Reading a Nanobody Interface Through Its Swaps

The target is a Brix domain-containing protein from Ignisphaera aggregans.

Target sequence: MSKVIITTSRRPTKTSRKFVKILSMIIPNSLKITRGKYTINSLLLQALDLNAEKIIIVRNKKGNPGYIDVYSVDIANFTLSKLCNIKICGYKLVEDYKHIPINNQIILLEDNLSRIDLDEYTLTCIFKCFNINIVSSKFLCKDRNVLEVYIEKVNKNINNIYELSFKDCKGSLKGMVLKICPTKTIK

Starting nanobody, numbered sequentially: QVQLQESGGGLVQAGGSLRLSCAASEHLTGFALLGWFRQAPGKEREFVAAITSSSGAAYYADSVKGRFTISRDNAKRTQYLQMSSLKPEDTAVYYCAALEIDEDEDQITVKTYWGQGTQVTVSS

Computed backbone of the complex, before any changes:
């Protein structure tokens, strides 16, 4: 499981800081870093020091979390590459959103994957962002803390809006429900 | 544009020392990281050391920790790799590198610059 740094863009809002905190509790093997006045150079140095392979930056739109940018740290080529981004249309914190089990693994049931009508670039970006494992059953719930992700289309007509939600092994909703608005072209 | 020029390579006996230099055509403080990589024949290029241009914090590959020291002199626009206790497995072409990162309106642009390389040969 690759280590991931999660932070905000510069000049974060109170809302975006809270969003990033919750996101860091959902994403496995992640560490939230307070952006403050750190440059991207400082973030890269911290990623190298922590052996992090990814940096996730949440950017604002009109004071709210608007985008999740996923970067790969490639020390072998001495570079930082933007892998993808996810456009955020909204989110809702669940009741008791602060209590997410440590050492989460995020799974997506194979049967549910086949039902997702989402473009390949956005789906791949979600997998890279959340380190999702595709599994055939909830067997892992027997002896470890696991979050199951659900990806569901909100409006099936002309709008491409999806909700991401995370449930523990007891079916309890954790952290937040994230509403995304995929762009059709990533590259 | 940005040009990096290595010097100081050569032939040295095992246990010996060598100092590589890399002169840059630009101020080092404009780069996020400065670094050294090496490539032995038939192998992929591998990371050796990196240093921040600003604070001077350094990071090393496990294979060179304790033997190599990276440094920079911002006034001379030069980074250095001091190699000590050299082993035959350190034989490689050594490349200096500089990483430029620009963040404009939340857009991040990355550019990596490489030198032409300098040969280091460690005889047993």
């Amino acid at each position: 499981m690759s280590k991931v740094i999660i932070t905000t863009s510069r000049r974060p809002t109170k809302t975006s800081r809270k969003f990033v905190k919750i996101l860091s509790m959902i994403i496995p093997n992640s560490l939230k870093i307070t952006r403050g006045k750190y440059t991207i150079n400082s973030l890269l140095l911290q990623a190298l020091d922590l052996n992090a392979e990814k940096i996730i930056i949440v950017r604002n739109k009109k004071g709210n979390p608007g985008y999740i940018d996923v970067y790969s740290v490639d020390i072998a080529n001495f570079t930082l590459s933007k892998l993808c981004n996810i456009k955020i249309c909204g989110y809702k914190l669940v009741e008791d959103y602060k209590h997410i089990p440590i050492n989460n693994q995020i799974i997506l049931l194979e049967d549910n994957l086949s039902r997702i009508d989402l473009d390949e670039y956005t789906l791949t970006c979600i997998f890279k962002c959340f380190n999702i494992n595709i599994v055939s059953s909830k067997f892992l719930c027997k002896d470890r803390n696991v979050l199951e992700v659900y990806i569901e289309k909100v409006n099936k007509n002309i709008n491409n809006i999806y909700e991401l939600s995370f449930k523990d092994c007891k079916g309890s909703l954790k952290g937040m429900v994230l509403k995304i608005c995929p762009t059709k072209t990533i590259k | 544009q940005v040009q990096l020029q290595e010097s100081g390579g050569g032939l040295v006996q095992a246990g010996g020392s060598l100092r590589l230099s890399c002169a840059a055509s630009e101020h080092l403080t404009g780069f996020a990281l400065l670094g050294w990589f090496r490539q032995a024949p038939g192998k992929e290029r591998e990371f050796v050391a990196a240093i921040t241009s600003s604070s001077g914090a350094a990071y090393y590959a496990d294979s060179v920790k304790g033997r190599f020291t990276i440094s920079r002199d911002n006034a001379k626009r030069t980074q250095y790799l001091q190699m000590s206790s050299l082993k035959p497995e350190d034989t490689a072409v050594y490349y200096c590198a500089a990483l430029e990162i620009d963040e404009d309106e939340d857009q991040i642009t990355v550019k990596t610059y490489w030198g032409q390389g300098t040969q280091v040969t460690v005889s047993s």

All structures and outcomes here are predicted by a model, not observed in experiments.

What happens with L99→G and I108→N in the nanobody's CDR3, where L99 rests on target F78 and I108 on target I40 and Y71? Result: predicted affinity falls sharply, and no reliable pose emerges. Removing one hydrophobic side chain and making another polar probably weakens both patches.

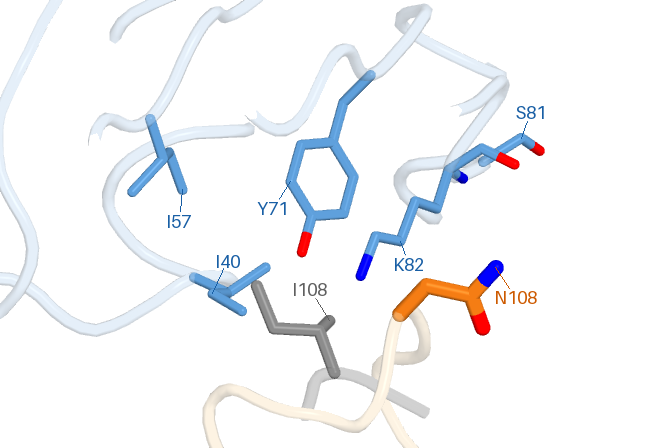
I108→N near target I40 and Y71, with the old side chain gray, the new one orange and target residues blue. Only one of the repeated predictions is pictured each time, with dashes for its possible hydrogen bonds; the text counts only contacts that most of the models share.

Suppose I108, against target I40 and Y71, takes a charge instead. How does I108→E fare with L34→P, at a CDR1 residue that grazes target F78? Result: the pair comes out far behind in the prediction, with no dependable placement. Burying a carboxylate may be costly, and proline may distort the backbone.

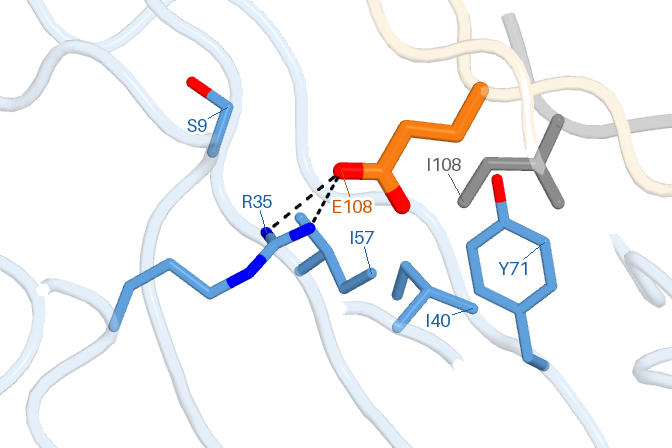
I108→E near target I40 and Y71.

Do aromatic rings suit this surface? L33→F replaces a CDR1 leucine touching target L44, L45 and F78, while L99→Y replaces another partner of F78. Result: the modelled interface deteriorates badly, leaving the pose uncertain. One or both rings may crowd F78.

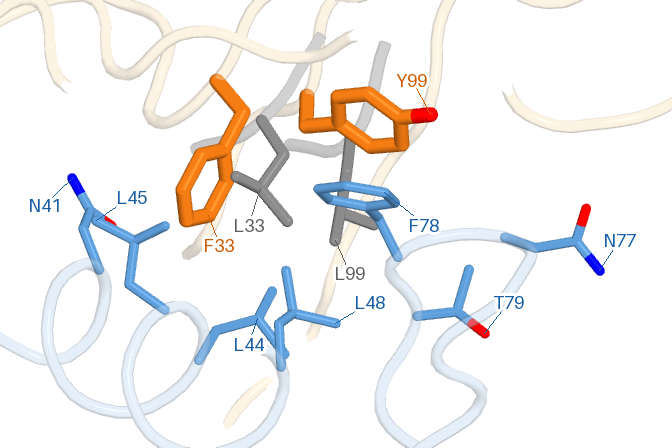
L33→F and L99→Y around target L44, L45 and F78.

What about L34→F, at the edge of target F78, with E103→Q, at a CDR3 glutamate that forms a salt bridge with target R35? Result: predicted affinity falls, and the model cannot settle on a pose. Glutamine cannot preserve the charge pairing, though the added ring may also contribute.

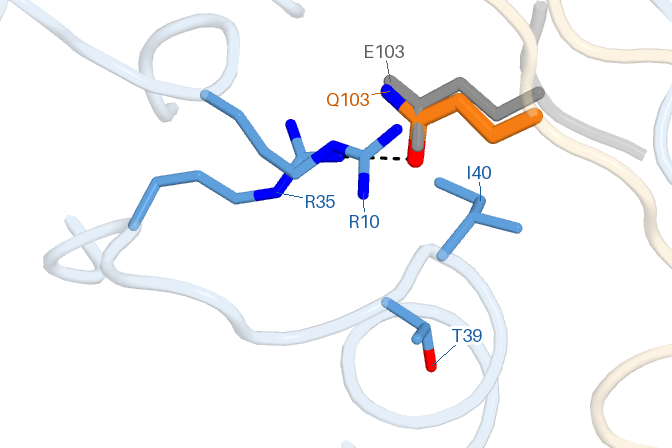
E103→Q near target R10 and R35.

Can L33→F, again facing target L44, L45 and F78, work with Y59→T, at a CDR2 residue that brushes target L45 and D49? Result: predicted affinity is essentially unchanged, and the parent sequence stays. F33 keeps the leucine's partners and adds target N41, while T59 meets target L45 and L48 and hydrogen-bonds to D49. A ring can evidently fit at 33, which casts suspicion on L99→Y in the earlier pair.

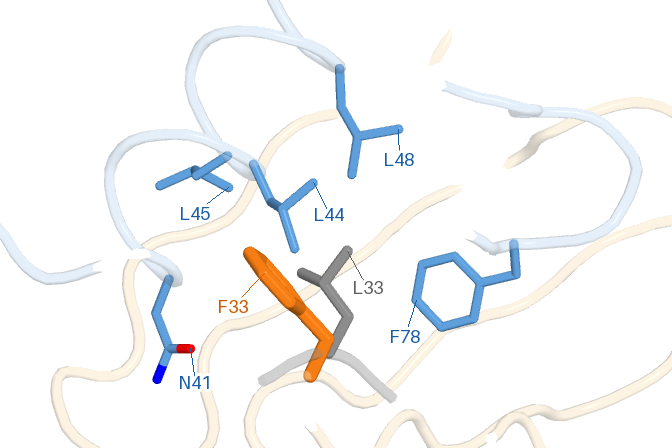
L33→F among target N41, L44, L45 and F78.

Is there room for G35→F and Q107→Y, when CDR1's G35 only skims target F78 and CDR3's Q107 has no lasting target contact? Result: the prediction puts this variant far behind, without a trustworthy pose. Glycine may be leaving space that F78 needs.

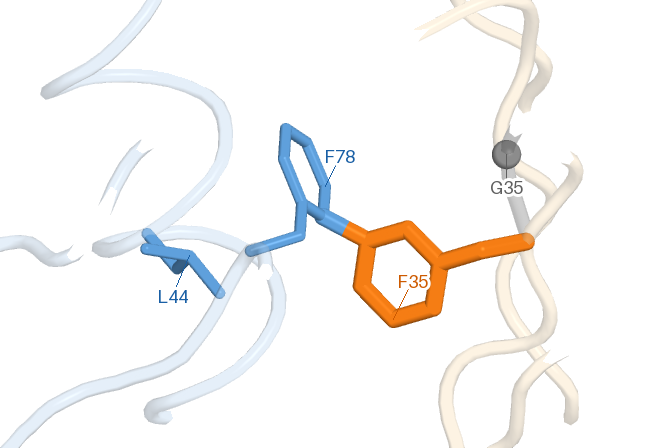
G35→F near target L44 and F78.

How does CDR3 take A98→P and L99→F, where the alanine lies at the fringe of target F78 and the leucine presses against it? Result: predicted affinity drops steeply, and no convincing complex forms. Proline could bend the base of the loop, or the new ring could be too bulky.

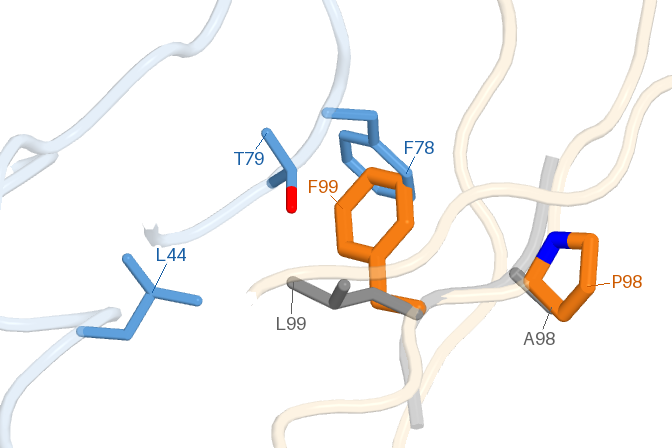
A98→P and L99→F overlaid on the parent's pose, near target F78 and T79.

What follows from F31→E and I108→V? CDR1's F31 scarcely reaches target N41, and I108 sits on target I40 and Y71. Result: predicted affinity rises greatly, and this becomes the parent sequence. E31 lies against target T39, and its backbone hydrogen-bonds to target N41. V108 keeps both of isoleucine's partners, staying hydrophobic where asparagine and glutamate did not. A better fit at the polar rim is plausible, but neither swap is tested alone.

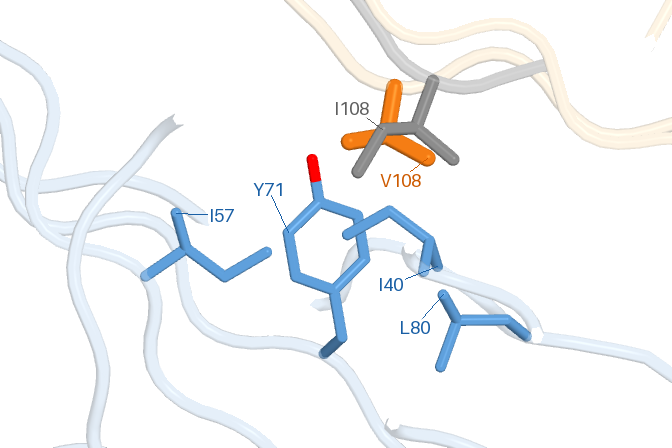
I108→V beside target I40 and Y71.

In this parent, E103 touches target I40 and forms salt bridges with target R10 and R35. What does E103→N do alongside A58→R, at a CDR2 residue just within reach of target L45? Result: the modelled interface deteriorates severely. N103 manages only a hydrogen bond to R35, and R58 remains marginal. As with glutamine, losing the negative charge is the likely cost.

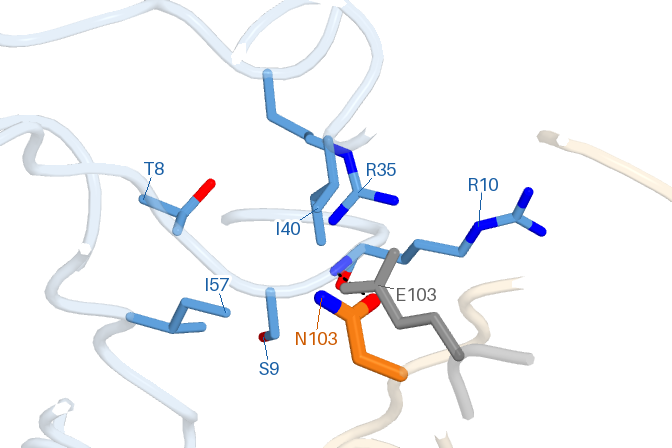
E103→N near target R10, R35 and I40.

Can two alanines give way to arginine? A57→R changes a CDR2 residue in faint contact with target L45, and A97→R a CDR3 residue nestled against target F78. Result: this variant trails by a wide margin in the prediction, its placement unresolved. A long, charged side chain probably fits poorly beside F78.

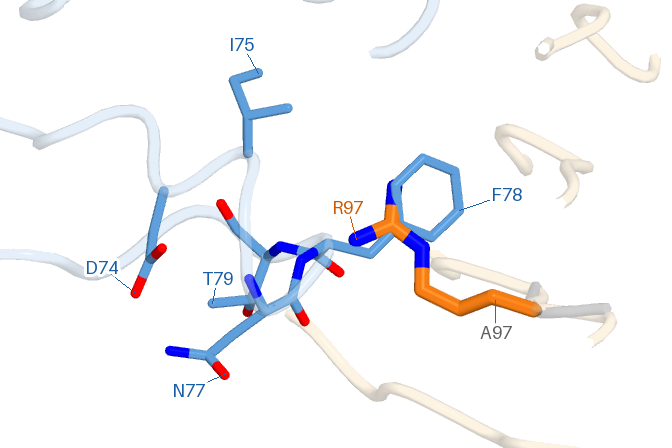
A97→R overlaid on the parent's pose, near target N77 and F78.

What of G35→L, at the glycine skimming target F78, with T112→H, at a CDR3 threonine that touches that residue and hydrogen-bonds to its backbone? Result: predicted affinity falls a long way. L35 does reach F78, but H112 moves to target T79 without the hydrogen bond, and nanobody A97 and L99 lose F78. The new contact seems to come at the expense of the existing pocket.

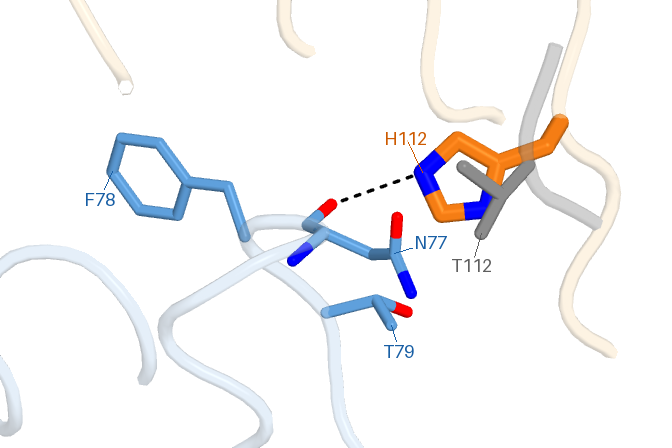
T112→H near target N77, F78 and T79.

How does CDR3 respond to smaller side chains, with L99→G opposite target F78 and T79, and V110→A opposite target L80? Result: the pair lands well behind the parent sequence in the prediction. G99 barely reaches target N41 and F78, and A110 only brushes T79. Nanobody D106 gains a salt bridge to target R59, apparently too little to offset the lost packing.

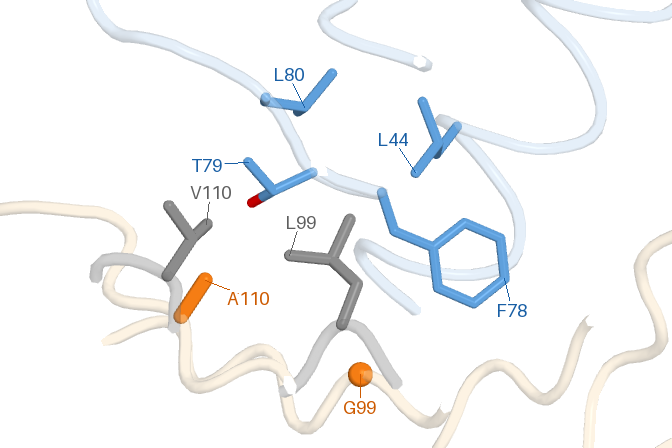
L99→G and V110→A near target F78, T79 and L80.

Would lysines serve, through L99→K and T112→K? The leucine covers target F78 and T79, and the threonine holds the backbone of F78. Result: predicted affinity plunges, and no pose is credible. Charges probably sit badly around the ring, and lysine lacks threonine's short, well-placed hydroxyl.

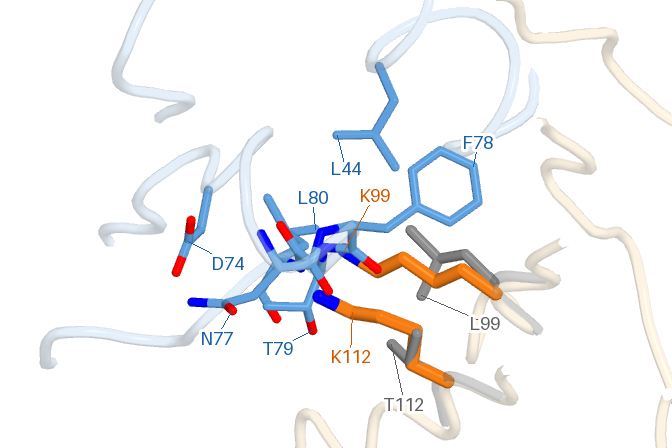
L99→K and T112→K overlaid on the parent's pose, around target F78.

Does branching matter? L33→I and L99→I put isomers where the leucines meet target L44 and F78, and target F78 and T79, respectively. Result: the modelled interface deteriorates markedly. Both isoleucines keep those partners, and I33 adds target N41, so the contacts do not explain the loss. Branching nearer the backbone may strain the fit.

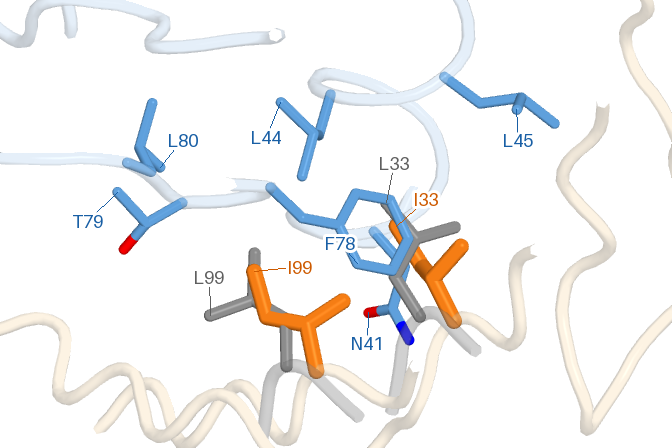
L33→I and L99→I around target L44, F78 and T79.

What comes of S54→Y in CDR2 and D104→T in CDR3, where neither original residue holds a steady contact with the target? Result: the variant comes out ahead in the prediction and becomes the parent sequence. The new residues stay off the target too. Elsewhere, nanobody E31 gains a hydrogen bond to target T39 and the backbone of nanobody L99 gains one to target N41, while nanobody D106 loses its backbone bond to target R59. Any benefit is presumably indirect, perhaps through loop shape.

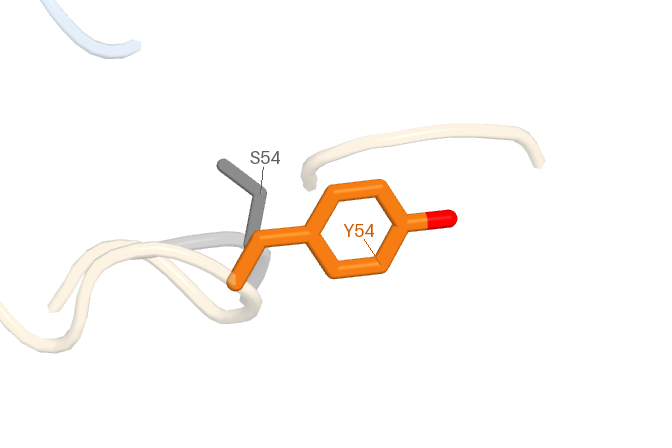
S54→Y, with no target residue close enough to be drawn.

How does this parent handle A32→N, at a CDR1 residue grazing target N41, with L99→Y, where leucine touches target F78 and T79 and bonds to N41 through its backbone? Result: predicted affinity falls heavily, and the pose becomes unreliable. Every variant with a ring at 99 has done poorly, suggesting limited room, although each carries a second swap.

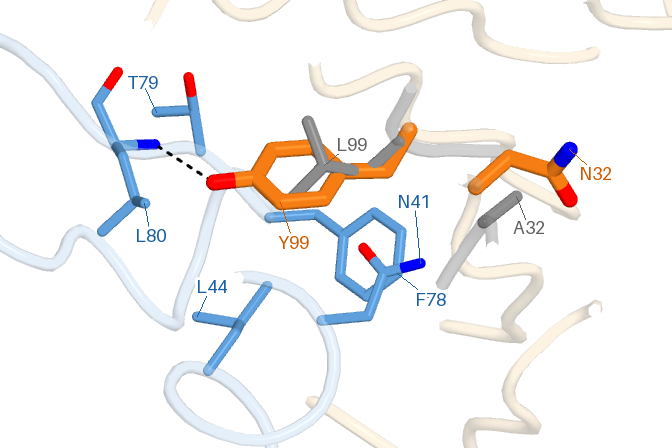
A32→N and L99→Y near target N41, F78 and T79.

And G35→S with A98→L, both at residues that only just reach target F78? Result: the modelled interface deteriorates considerably. S35 settles against F78 and L98 stays peripheral, but nanobody A50 loses F78, and nanobody L99 loses target N41 and T79. Even modest bulk at 35 may disturb the pocket, though the leucine could share responsibility.

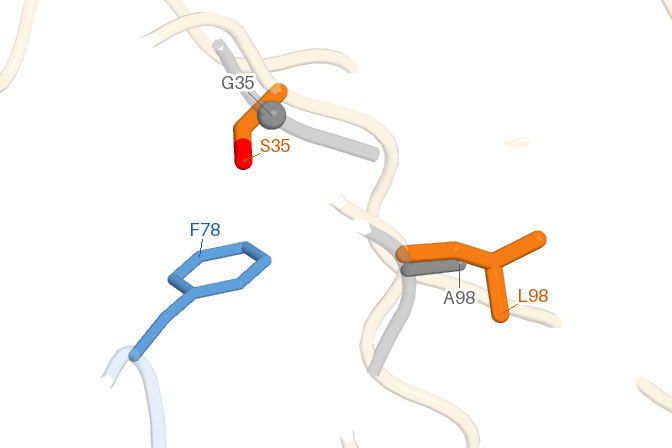
G35→S and A98→L near target F78.

The best design overall carries F31→E, S54→Y, D104→T and I108→V. It comes out far ahead of the start in the prediction, with a confidently modelled interface.

Final sequence: QVQLQESGGGLVQAGGSLRLSCAASEHLTGEALLGWFRQAPGKEREFVAAITSYSGAAYYADSVKGRFTISRDNAKRTQYLQMSSLKPEDTAVYYCAALEIDETEDQVTVKTYWGQGTQVTVSS

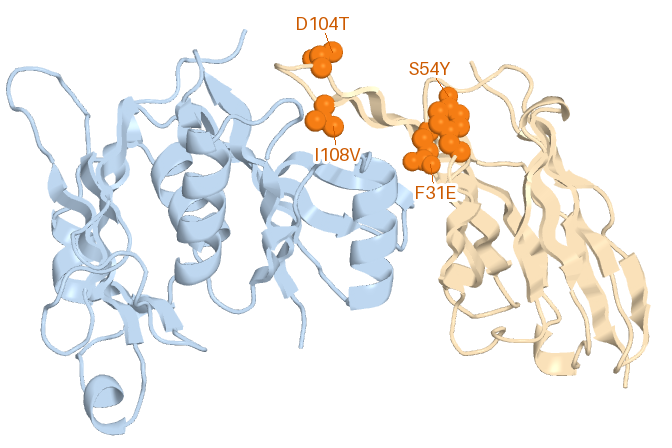
The final complex, with the target pale blue, the nanobody pale orange and side chains that differ from the start as orange spheres.

So what does this target want? The predictions favor a close-fitting, largely hydrophobic pocket for target F78, built from nanobody L33, F37, A50, A97, L99 and W114, with T112 hydrogen-bonding to the backbone of F78. Leucine at 99 and glycine at 35 appear worth keeping. Nanobody L33, F47, T52 and Y59 cover the target's helical leucines L44, L45 and L48.

They also favor a compact hydrophobic residue, such as valine, at nanobody 108 against target I40 and Y71. At the polar rim, they favor glutamate at nanobody 103 for target R10 and R35, and at 31 for hydrogen bonds to target T39, N41 and S42.

The changes to avoid in these models are charges, prolines or extra bulk at the base of CDR3, growth at 35, shrinking 99 and 110, polar residues at 108 and neutralizing 103. Since every step pairs its swaps, these preferences are inferred from patterns and remain uncertain for any single position.